Client: My target is a DUF167 domain-containing protein: MKKYRVTVRFSADGRLEVAGDEITVSIKSQPERGRANRELVRRLAEHFGVSEQDVRILSGLASRKKIVEVAA

The starting binder is an antibody Fv: VH: EVQLVQSGAEVKKPGSSVKVSCKASGGTSSNFIASWVRQAPGQGLEWMGGINSFFDTTNYAQKFQGRVTITADESTSTAYMELSSLRSEDTAVYYCARKDIKKVDTPATAESWGQGTLVTVSS VL: NFMLTQPHSVSESPGKTVTISCTRSSGDIGDKYVYWYQQRPGSAPTTVIYRNDDRPSGVPDRFSGSIDSSSNSASLTISGLKTEDEADYYCQSSDKSVKYKVFGGGTKLTVL

Computed backbone of the complex, before any changes:
């Protein structure tokens, strides 16, 4: 189980970058709160190879800067 | 792109086991996600299971639960698939597919596929 | 459980455009990523579309992927068809738990 400080970028470039406990990730969805968060969870789950249920947004649901927990 | 080399073709008798290896060359010490996919002659692709070396987790398709074991050796950058209680219908080409969990992940870091390993089960 | 249904075969002339469909039997196609693989005879599969509509390095931009929520399907579109595009094409997605992968039955593309 590990927590990350996640910064969301709205871009189609498909990039995800990890630096220690920080992640910058590009999301294609518009910044509608629910849609972008669902895409973020899906993208992080895909990157780490875990279930979406293993990816939880702990804080920052309405913010580009979030705390996210990833566990298997 | 990582190159994946699988172990060579095997001929097996019914009831025996086979263990296929999949080694990454030019790979680093990165953790990885590997899947095993088989293809019977003239048939489509069938997912068997996969392993996540970062979390040390495995998932198996229900059809293979109890007969398949997937493992990884990070020191040699190698994944393994062992299938037991072989039957003639297990005759197939067995592929590994692998994606490294990299610090920079872009569309250019797509999953790589091994060349395939033919396993023939005959009496 | 769910299935991904593809047409068994499609054909089209060089220079034309073909679309291969991948219809999901249950659950929303848009909720899980769809991947597309090309397999030429005697060869291992290779990824041509990643995460619905991304192209891996080395895949020509004439390959594109899309999602249609109304038909609950994904599509692979290949424009400017070339004879080297003749291959089997598979879609793949995950079950609701994202623990298990499911492949479509495959589509044989013939370029006449």
């Amino acid at each position: 189980m590990k927590k990350y400080r996640v910064t969301v970028r709205f871009s189609a470039d498909g990039r995800l970058e990890v630096a220690g406990d920080e992640i910058t990730v590009s999301i294609k969805s518009q910044p509608e709160r629910g849609r972008a968060n669902r895409e973020l969870v899906r993208r992080l789950a895909e990157h780490f190879g875990v279930s979406e249920q293993d990816v939880r947004i702990l804080s920052g649901l309405a913010s580009r800067k979030k705390i996210v927990e990833v566990a298997a | 792109e990582v190159q994946l080399v699988q172990s060579g073709a095997e001929v097996k008798k019914p009831g025996s086991s086979v263990k296929v290896s999949c080694k990454a060359s030019g790979g680093t010490s990165s953790n990885f996600i590997a899947s095993w996919v088989r293809q019977a002659p003239g048939q489509g692709l069938e997912w068997m299971g996969g392993i996540n070396s970062f979390f040390d987790t495995t998932n198996y398709a229900q059809k293979f639960q109890g007969r398949v074991t997937i493992t990884a050796d990070e020191s040699t950058s190698t994944a393994y698939m062992e299938l037991s209680s072989l039957r003639s219908e297990d005759t197939a080409v067995y592929y590994c597919a692998r994606k490294d969990i990299k610090k920079v992940d872009t569309p250019a870091t797509a999953e790589s596929w091994g060349q395939g390993t033919l396993v023939t089960v005959s009496s | 459980n769910f299935m991904l249904t593809q047409p068994h075969s499609v054909s089209e002339s060089p220079g034309k455009t073909v679309t291969i469909s991948c219809t999901r039997s249950s659950g929303d196609i848009g909720d899980k990523y769809v991947y597309w693989y090309q397999q030429r005879p005697g060869s291992a599969p290779t990824t041509v579309i990643y995460r619905n509509d991304d192209r891996p390095s080395g895949v020509p931009d004439r390959f594109s992927g899309s999602i249609d929520s109304s038909s609950n399907s994904a599509s692979l579109t290949i424009s400017g068809l070339k004879t080297e595009d003749e291959a089997d094409y598979y879609c793949q997605s995950s079950d609701k738990s994202v623990k298990y992968k499911v492949f479509g039955g495959g589509t044989k593309l013939t370029v006449l």

Where do they meet?

Consultant: The site centers on a target helix bearing R42, R43, E46, H47 and F48. The light chain and CDR-H3 share this helix, CDR-H3 also pairs with the target strand from R15 to V18, and CDR-H2 covers a patch around target V50 and V70. Numbering is sequential along each chain. All structures and outcomes here are computed, and none is measured.

Client: What does the first round, heavy K103P/light D54N, do?

Consultant: It is predicted to impair binding. Proline keeps CDR-H3's backbone hydrogen bond to target V18, but light N54 gives up the salt bridge to target K28. Heavy K99 also loses its bridge to target E46. Either substitution could be responsible, and neither is kept.

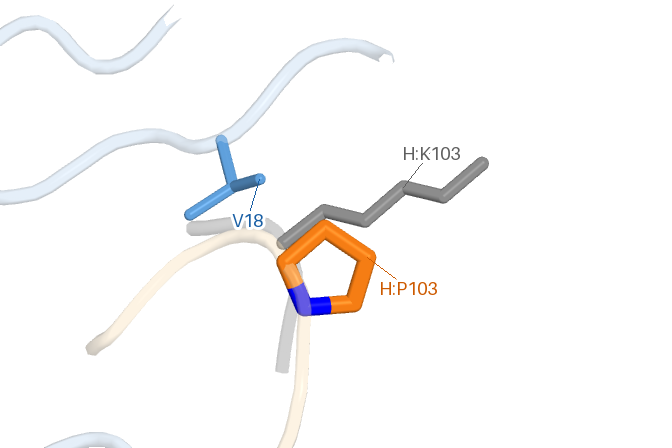
Heavy K103P beside target V18, with the old side chain gray, the new one orange and the target blue. These views use one predicted model apiece and draw its polar contacts as dashes; only those that persist from model to model count as bonds in the text.

Client: And heavy F55W, in CDR-H2?

Consultant: It is predicted to be tolerated, with no gain. Both rings lie against target V50, V70, A71 and A72. Tryptophan adds a hydrogen bond to the target F48 backbone without evident benefit, so phenylalanine stays.

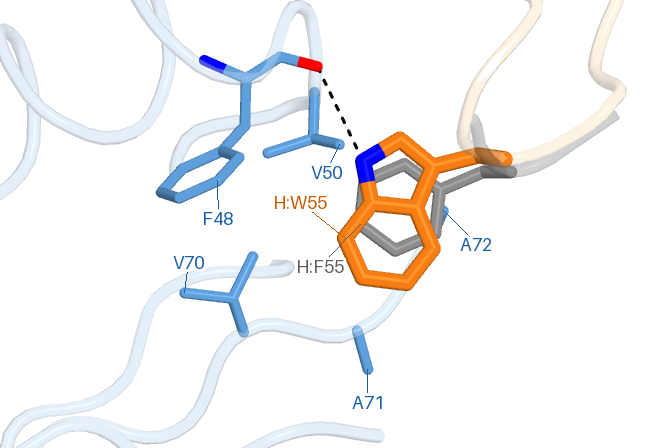
Heavy F55W with target F48, V50, V70, A71 and A72.

Client: What about heavy K99V, in CDR-H3?

Consultant: That is expected to hurt. Lysine forms a salt bridge with target E46, whereas the short, uncharged valine finds no lasting partner. The lost charge pair is the likely cost.

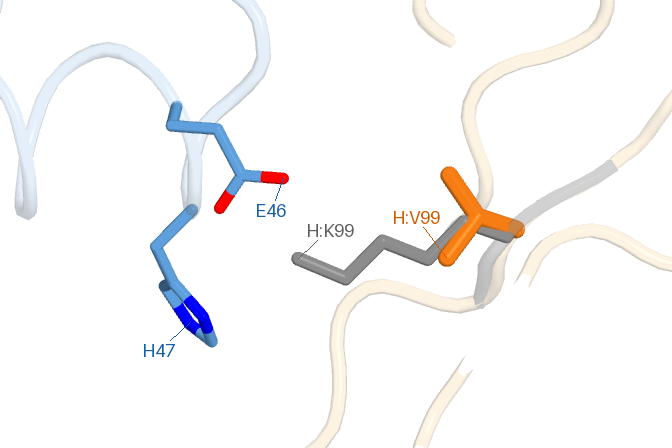
Heavy K99V with target E46 and H47.

Client: How does light K99I fare?

Consultant: It comes out ahead in the prediction, giving the best design so far. This CDR-L3 lysine has no stable contact, while isoleucine grazes target G49, V50 and S51. A compact nonpolar group may suit that loop better, though such faint contact is only a partial explanation.

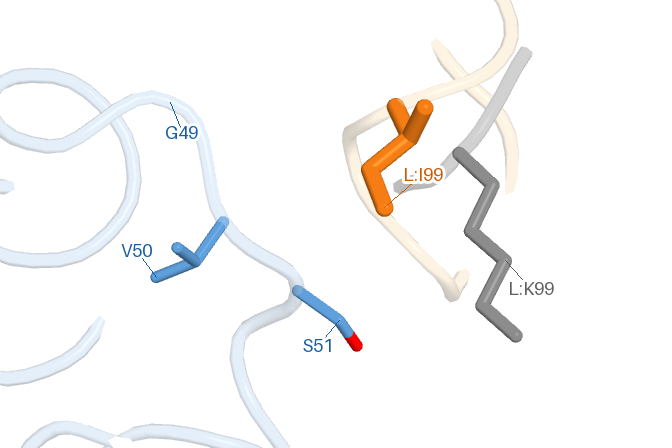
Light K99I with target G49, V50 and S51.

Client: With that carried forward, what of heavy N52H/D105H?

Consultant: The pair is predicted to destabilize the complex severely. Heavy H52 keeps a hydrogen bond to the target backbone at F48 but loses the one at G49. Heavy H105 retains backbone pairing with target L16, yet loses aspartate's salt bridge to target R43 and hydrogen bond to H47. The rings may fit poorly, but their effects cannot be separated.

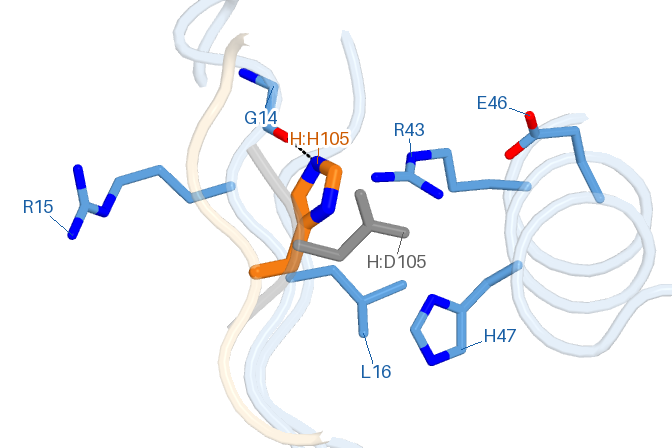
Heavy D105H with target R15, L16, R43, E46 and H47.

Client: And heavy K99N/light Y33E?

Consultant: This comes out far behind in the prediction. No reliable bound arrangement emerges, so the new contacts are unknown. Plausibly, removing a lysine that pairs with target E46 while replacing a nearby ring with an acid leaves too much negative charge together.

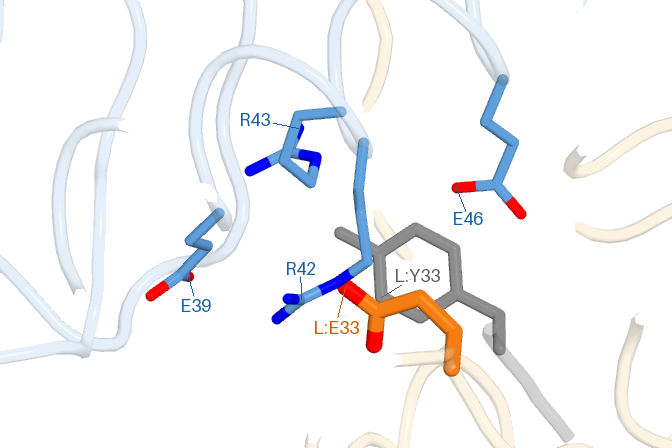
Light Y33E with target E39, R42, R43 and E46.

Client: What does light Y33N do alone?

Consultant: It is predicted to impair binding. The CDR-L1 tyrosine rests across target R42, R43 and E46. Asparagine offers a hydrogen bond to that glutamate, but even with contacts gained elsewhere, it apparently cannot replace the ring's broad surface.

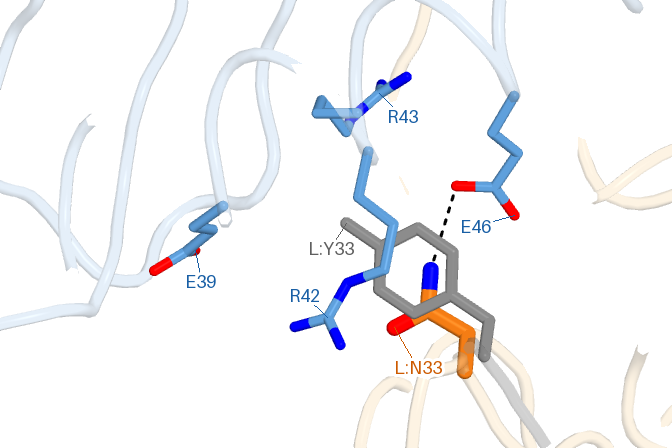
Light Y33N with target E39, R42, R43 and E46.

Client: How about heavy I101L?

Consultant: It comes out level in the prediction and is not adopted in this round. Isoleucine in CDR-H3 touches target H47 and F48, and leucine only F48. Heavy K99 now meets target H47, which may compensate.

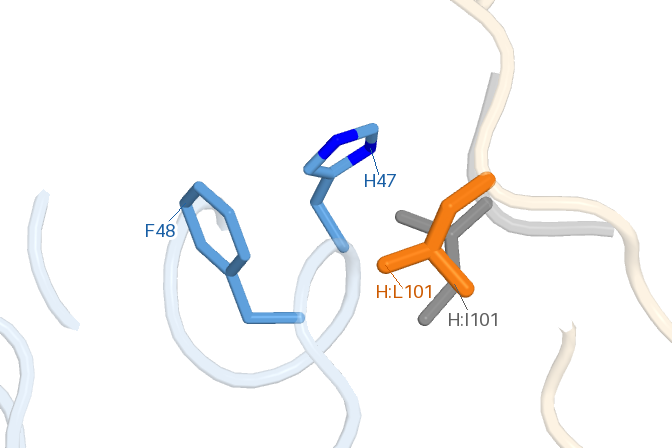
Heavy I101L with target H47 and F48.

Client: And heavy K102A/D105Q?

Consultant: The pair is predicted to be tolerated, leaving the best design so far unchanged. Heavy position 102 only skims the target with either residue. Heavy Q105 keeps the backbone bond to target L16 and still leans on H47, without hydrogen bonding to it. Losing attraction to target R43 may be offset by losing repulsion from E46.

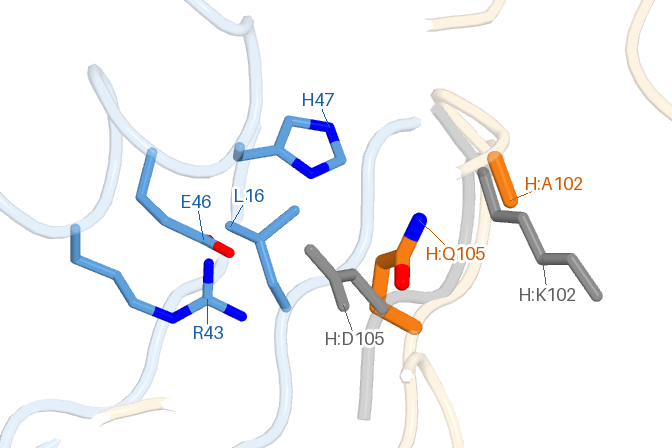
Heavy K102A/D105Q with target L16, R43, E46 and H47.

Client: What happens with heavy K103E?

Consultant: Predicted binding is about the same, and lysine stays. The hydrogen bond to target V18 runs between backbones, which probably explains why reversing the side chain's charge matters so little.

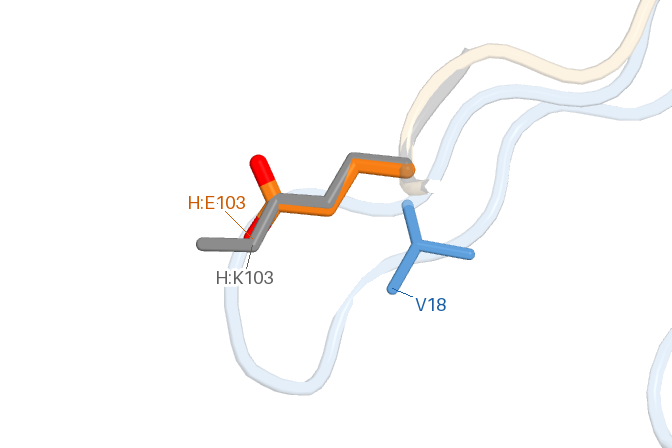
Heavy K103E with target V18.

Client: What of heavy P107R/light R51K?

Consultant: Together they are expected to hurt. Heavy R107 keeps proline's contact with target D13 but not G14. In CDR-L2, light K51 loses arginine's salt bridge to target E46 and its packing against R43, while staying near that positive charge. Light Y35 also loses its hydrogen bond to target E46. Poorer pairing around this glutamate may contribute, though neither substitution is isolated.

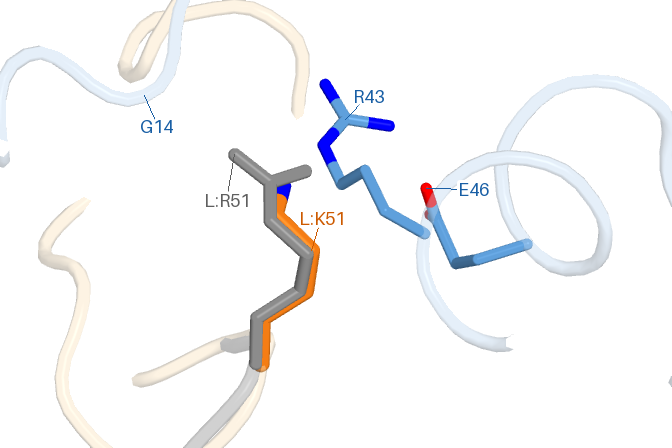
Light R51K with target G14, R43 and E46.

Client: And heavy I101L/light V98T?

Consultant: This is predicted to improve binding, and both join the best design so far. Leucine again keeps target F48 and releases H47. Threonine in CDR-L3 preserves valine's contact with target E52, and its hydroxyl allows a hydrogen bond to the V50 backbone. Since leucine alone makes no clear difference, threonine probably supplies the gain.

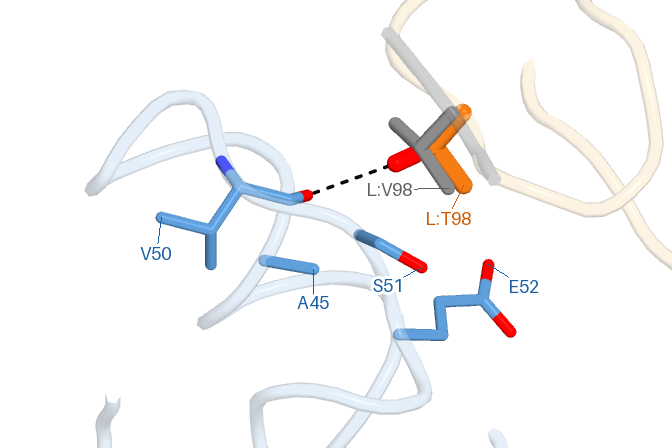
Light V98T with target V50, S51 and E52.

Client: What does light D54Y do?

Consultant: It is predicted to stabilize the complex and is carried forward. The CDR-L2 aspartate's salt bridge to target K28 gives way to a tyrosine lying against target G14 and K28 and hydrogen bonding to the A12 backbone. That fuller fit seems to outweigh losing both this bridge and the one from light R51 to target E46.

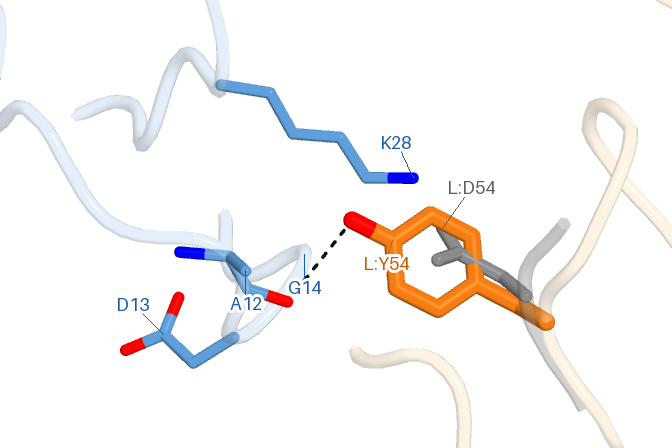
Light D54Y with target A12, D13, G14 and K28.

Client: How does light Y33H/Y54H compare?

Consultant: It is predicted to be highly damaging. The binder has no dependable placement, so there are no new contacts to interpret. The smaller, more polar rings may fail to replace the tyrosines on the target helix and around target G14 and K28.

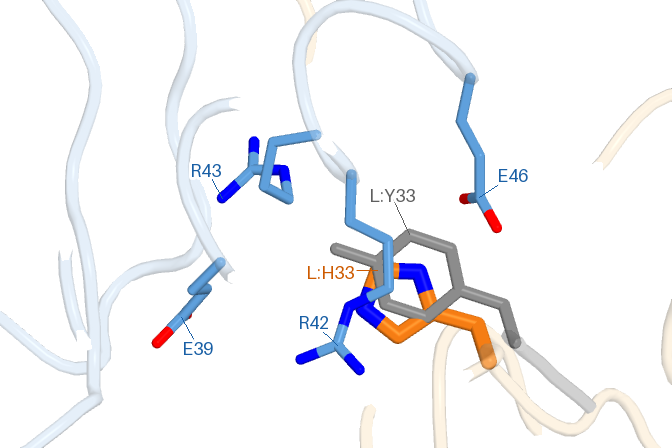
Light Y33H with target E39, R42, R43 and E46.

Client: And heavy D105E/light Y54N?

Consultant: That round comes out behind in the prediction. Heavy E105 reproduces aspartate's contacts, while light N54 merely brushes target K28 and loses A12 and G14. Heavy P107 also leaves target G14. The contacts point toward the missing tyrosine, although the longer acid could contribute.

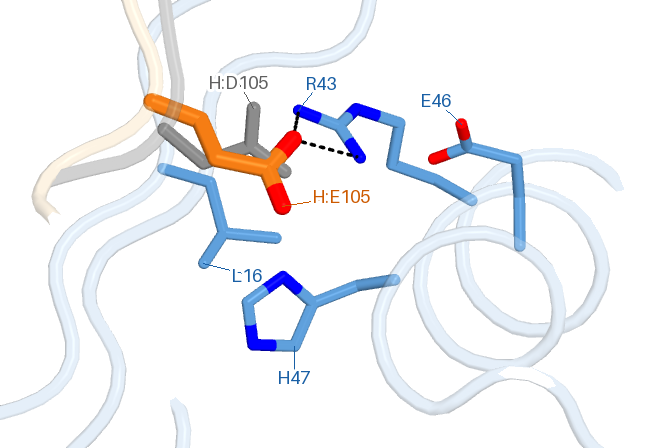
Heavy D105E with target L16, R43, E46 and H47.

Client: What about light R51K/I99W?

Consultant: It is predicted to impair binding greatly. Light K51 loses arginine's hydrogen bond to the target G14 backbone. Light W99 covers target G49 and V50 in place of V50 and S51, and light S97 loses its backbone bond to target S51. Tryptophan may crowd this loop, but its share of the loss is unknown.

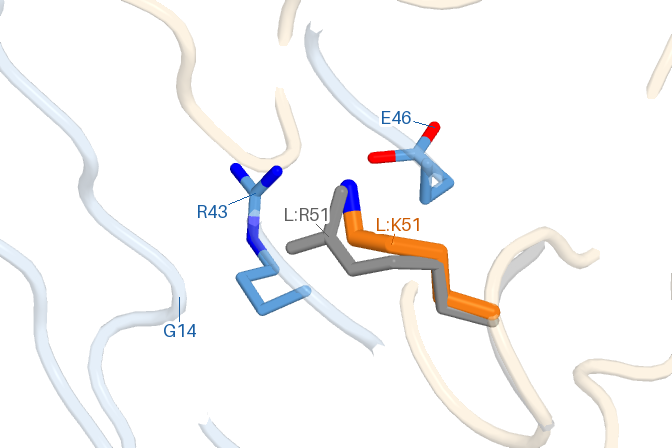
Light R51K with target G14, R43 and E46.

Client: And light G30P/Y54V?

Consultant: The pair is predicted to destabilize the complex. Proline in CDR-L1 keeps glycine's backbone bond to target R42. Light V54 holds none of tyrosine's contacts, and heavy P107 again leaves target G14. Valine is probably too short, though a cost from proline cannot be excluded.

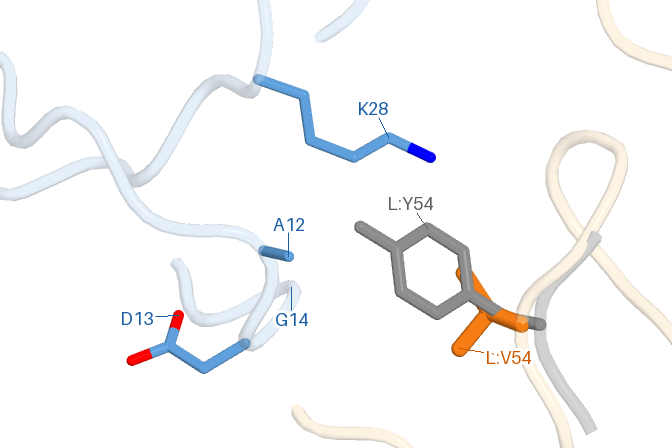
Light Y54V with target A12, D13, G14 and K28.

Client: Which design is best overall?

Consultant: The one with heavy I101L and light D54Y/V98T/K99I, which comes out far ahead of the start in the prediction. Its interface is modelled with confidence, although the hydrogen bond from light T98 to target V50 does not persist there.

Its sequence is: VH: EVQLVQSGAEVKKPGSSVKVSCKASGGTSSNFIASWVRQAPGQGLEWMGGINSFFDTTNYAQKFQGRVTITADESTSTAYMELSSLRSEDTAVYYCARKDLKKVDTPATAESWGQGTLVTVSS VL: NFMLTQPHSVSESPGKTVTISCTRSSGDIGDKYVYWYQQRPGSAPTTVIYRNDYRPSGVPDRFSGSIDSSSNSASLTISGLKTEDEADYYCQSSDKSTIYKVFGGGTKLTVL

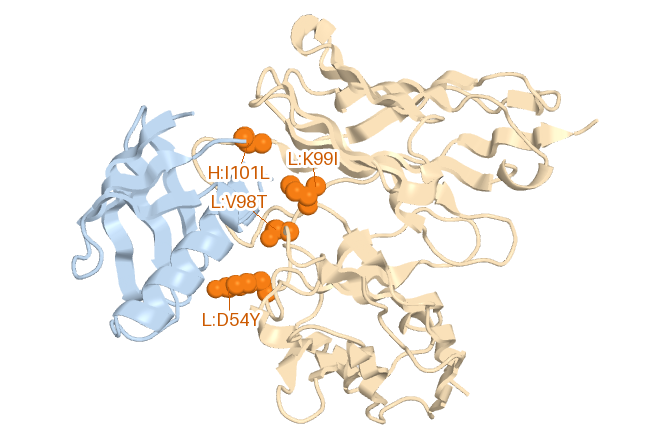
The whole final complex, with the target pale blue, the binder pale orange and side chains that differ from the start as orange spheres.

Client: So what does this target want from a binder?

Consultant: At the target helix, the predictions favor surrounding E46 with a lysine at heavy 99, a tyrosine's broad ring at light 33, a hydrogen bond from light Y35 and probably arginine at light 51. Around the edges, they favor tyrosine at light 54, reaching target A12, G14 and K28, and compact threonine and isoleucine at light 98 and 99, beside target V50 to E52.

They also retain heavy N52's bonds to the target backbone and an aromatic ring at heavy 55 on the nonpolar patch. Heavy 103 and 105 pair with the target strand through their backbones and accept some changes of charge.

The predictions argue against valine at heavy 99 and asparagine at light 33. Less certainly, because the evidence comes from paired substitutions, they disfavor smaller residues at light 54, lysine at light 51, tryptophan at light 99 and histidines at heavy 52 and 105.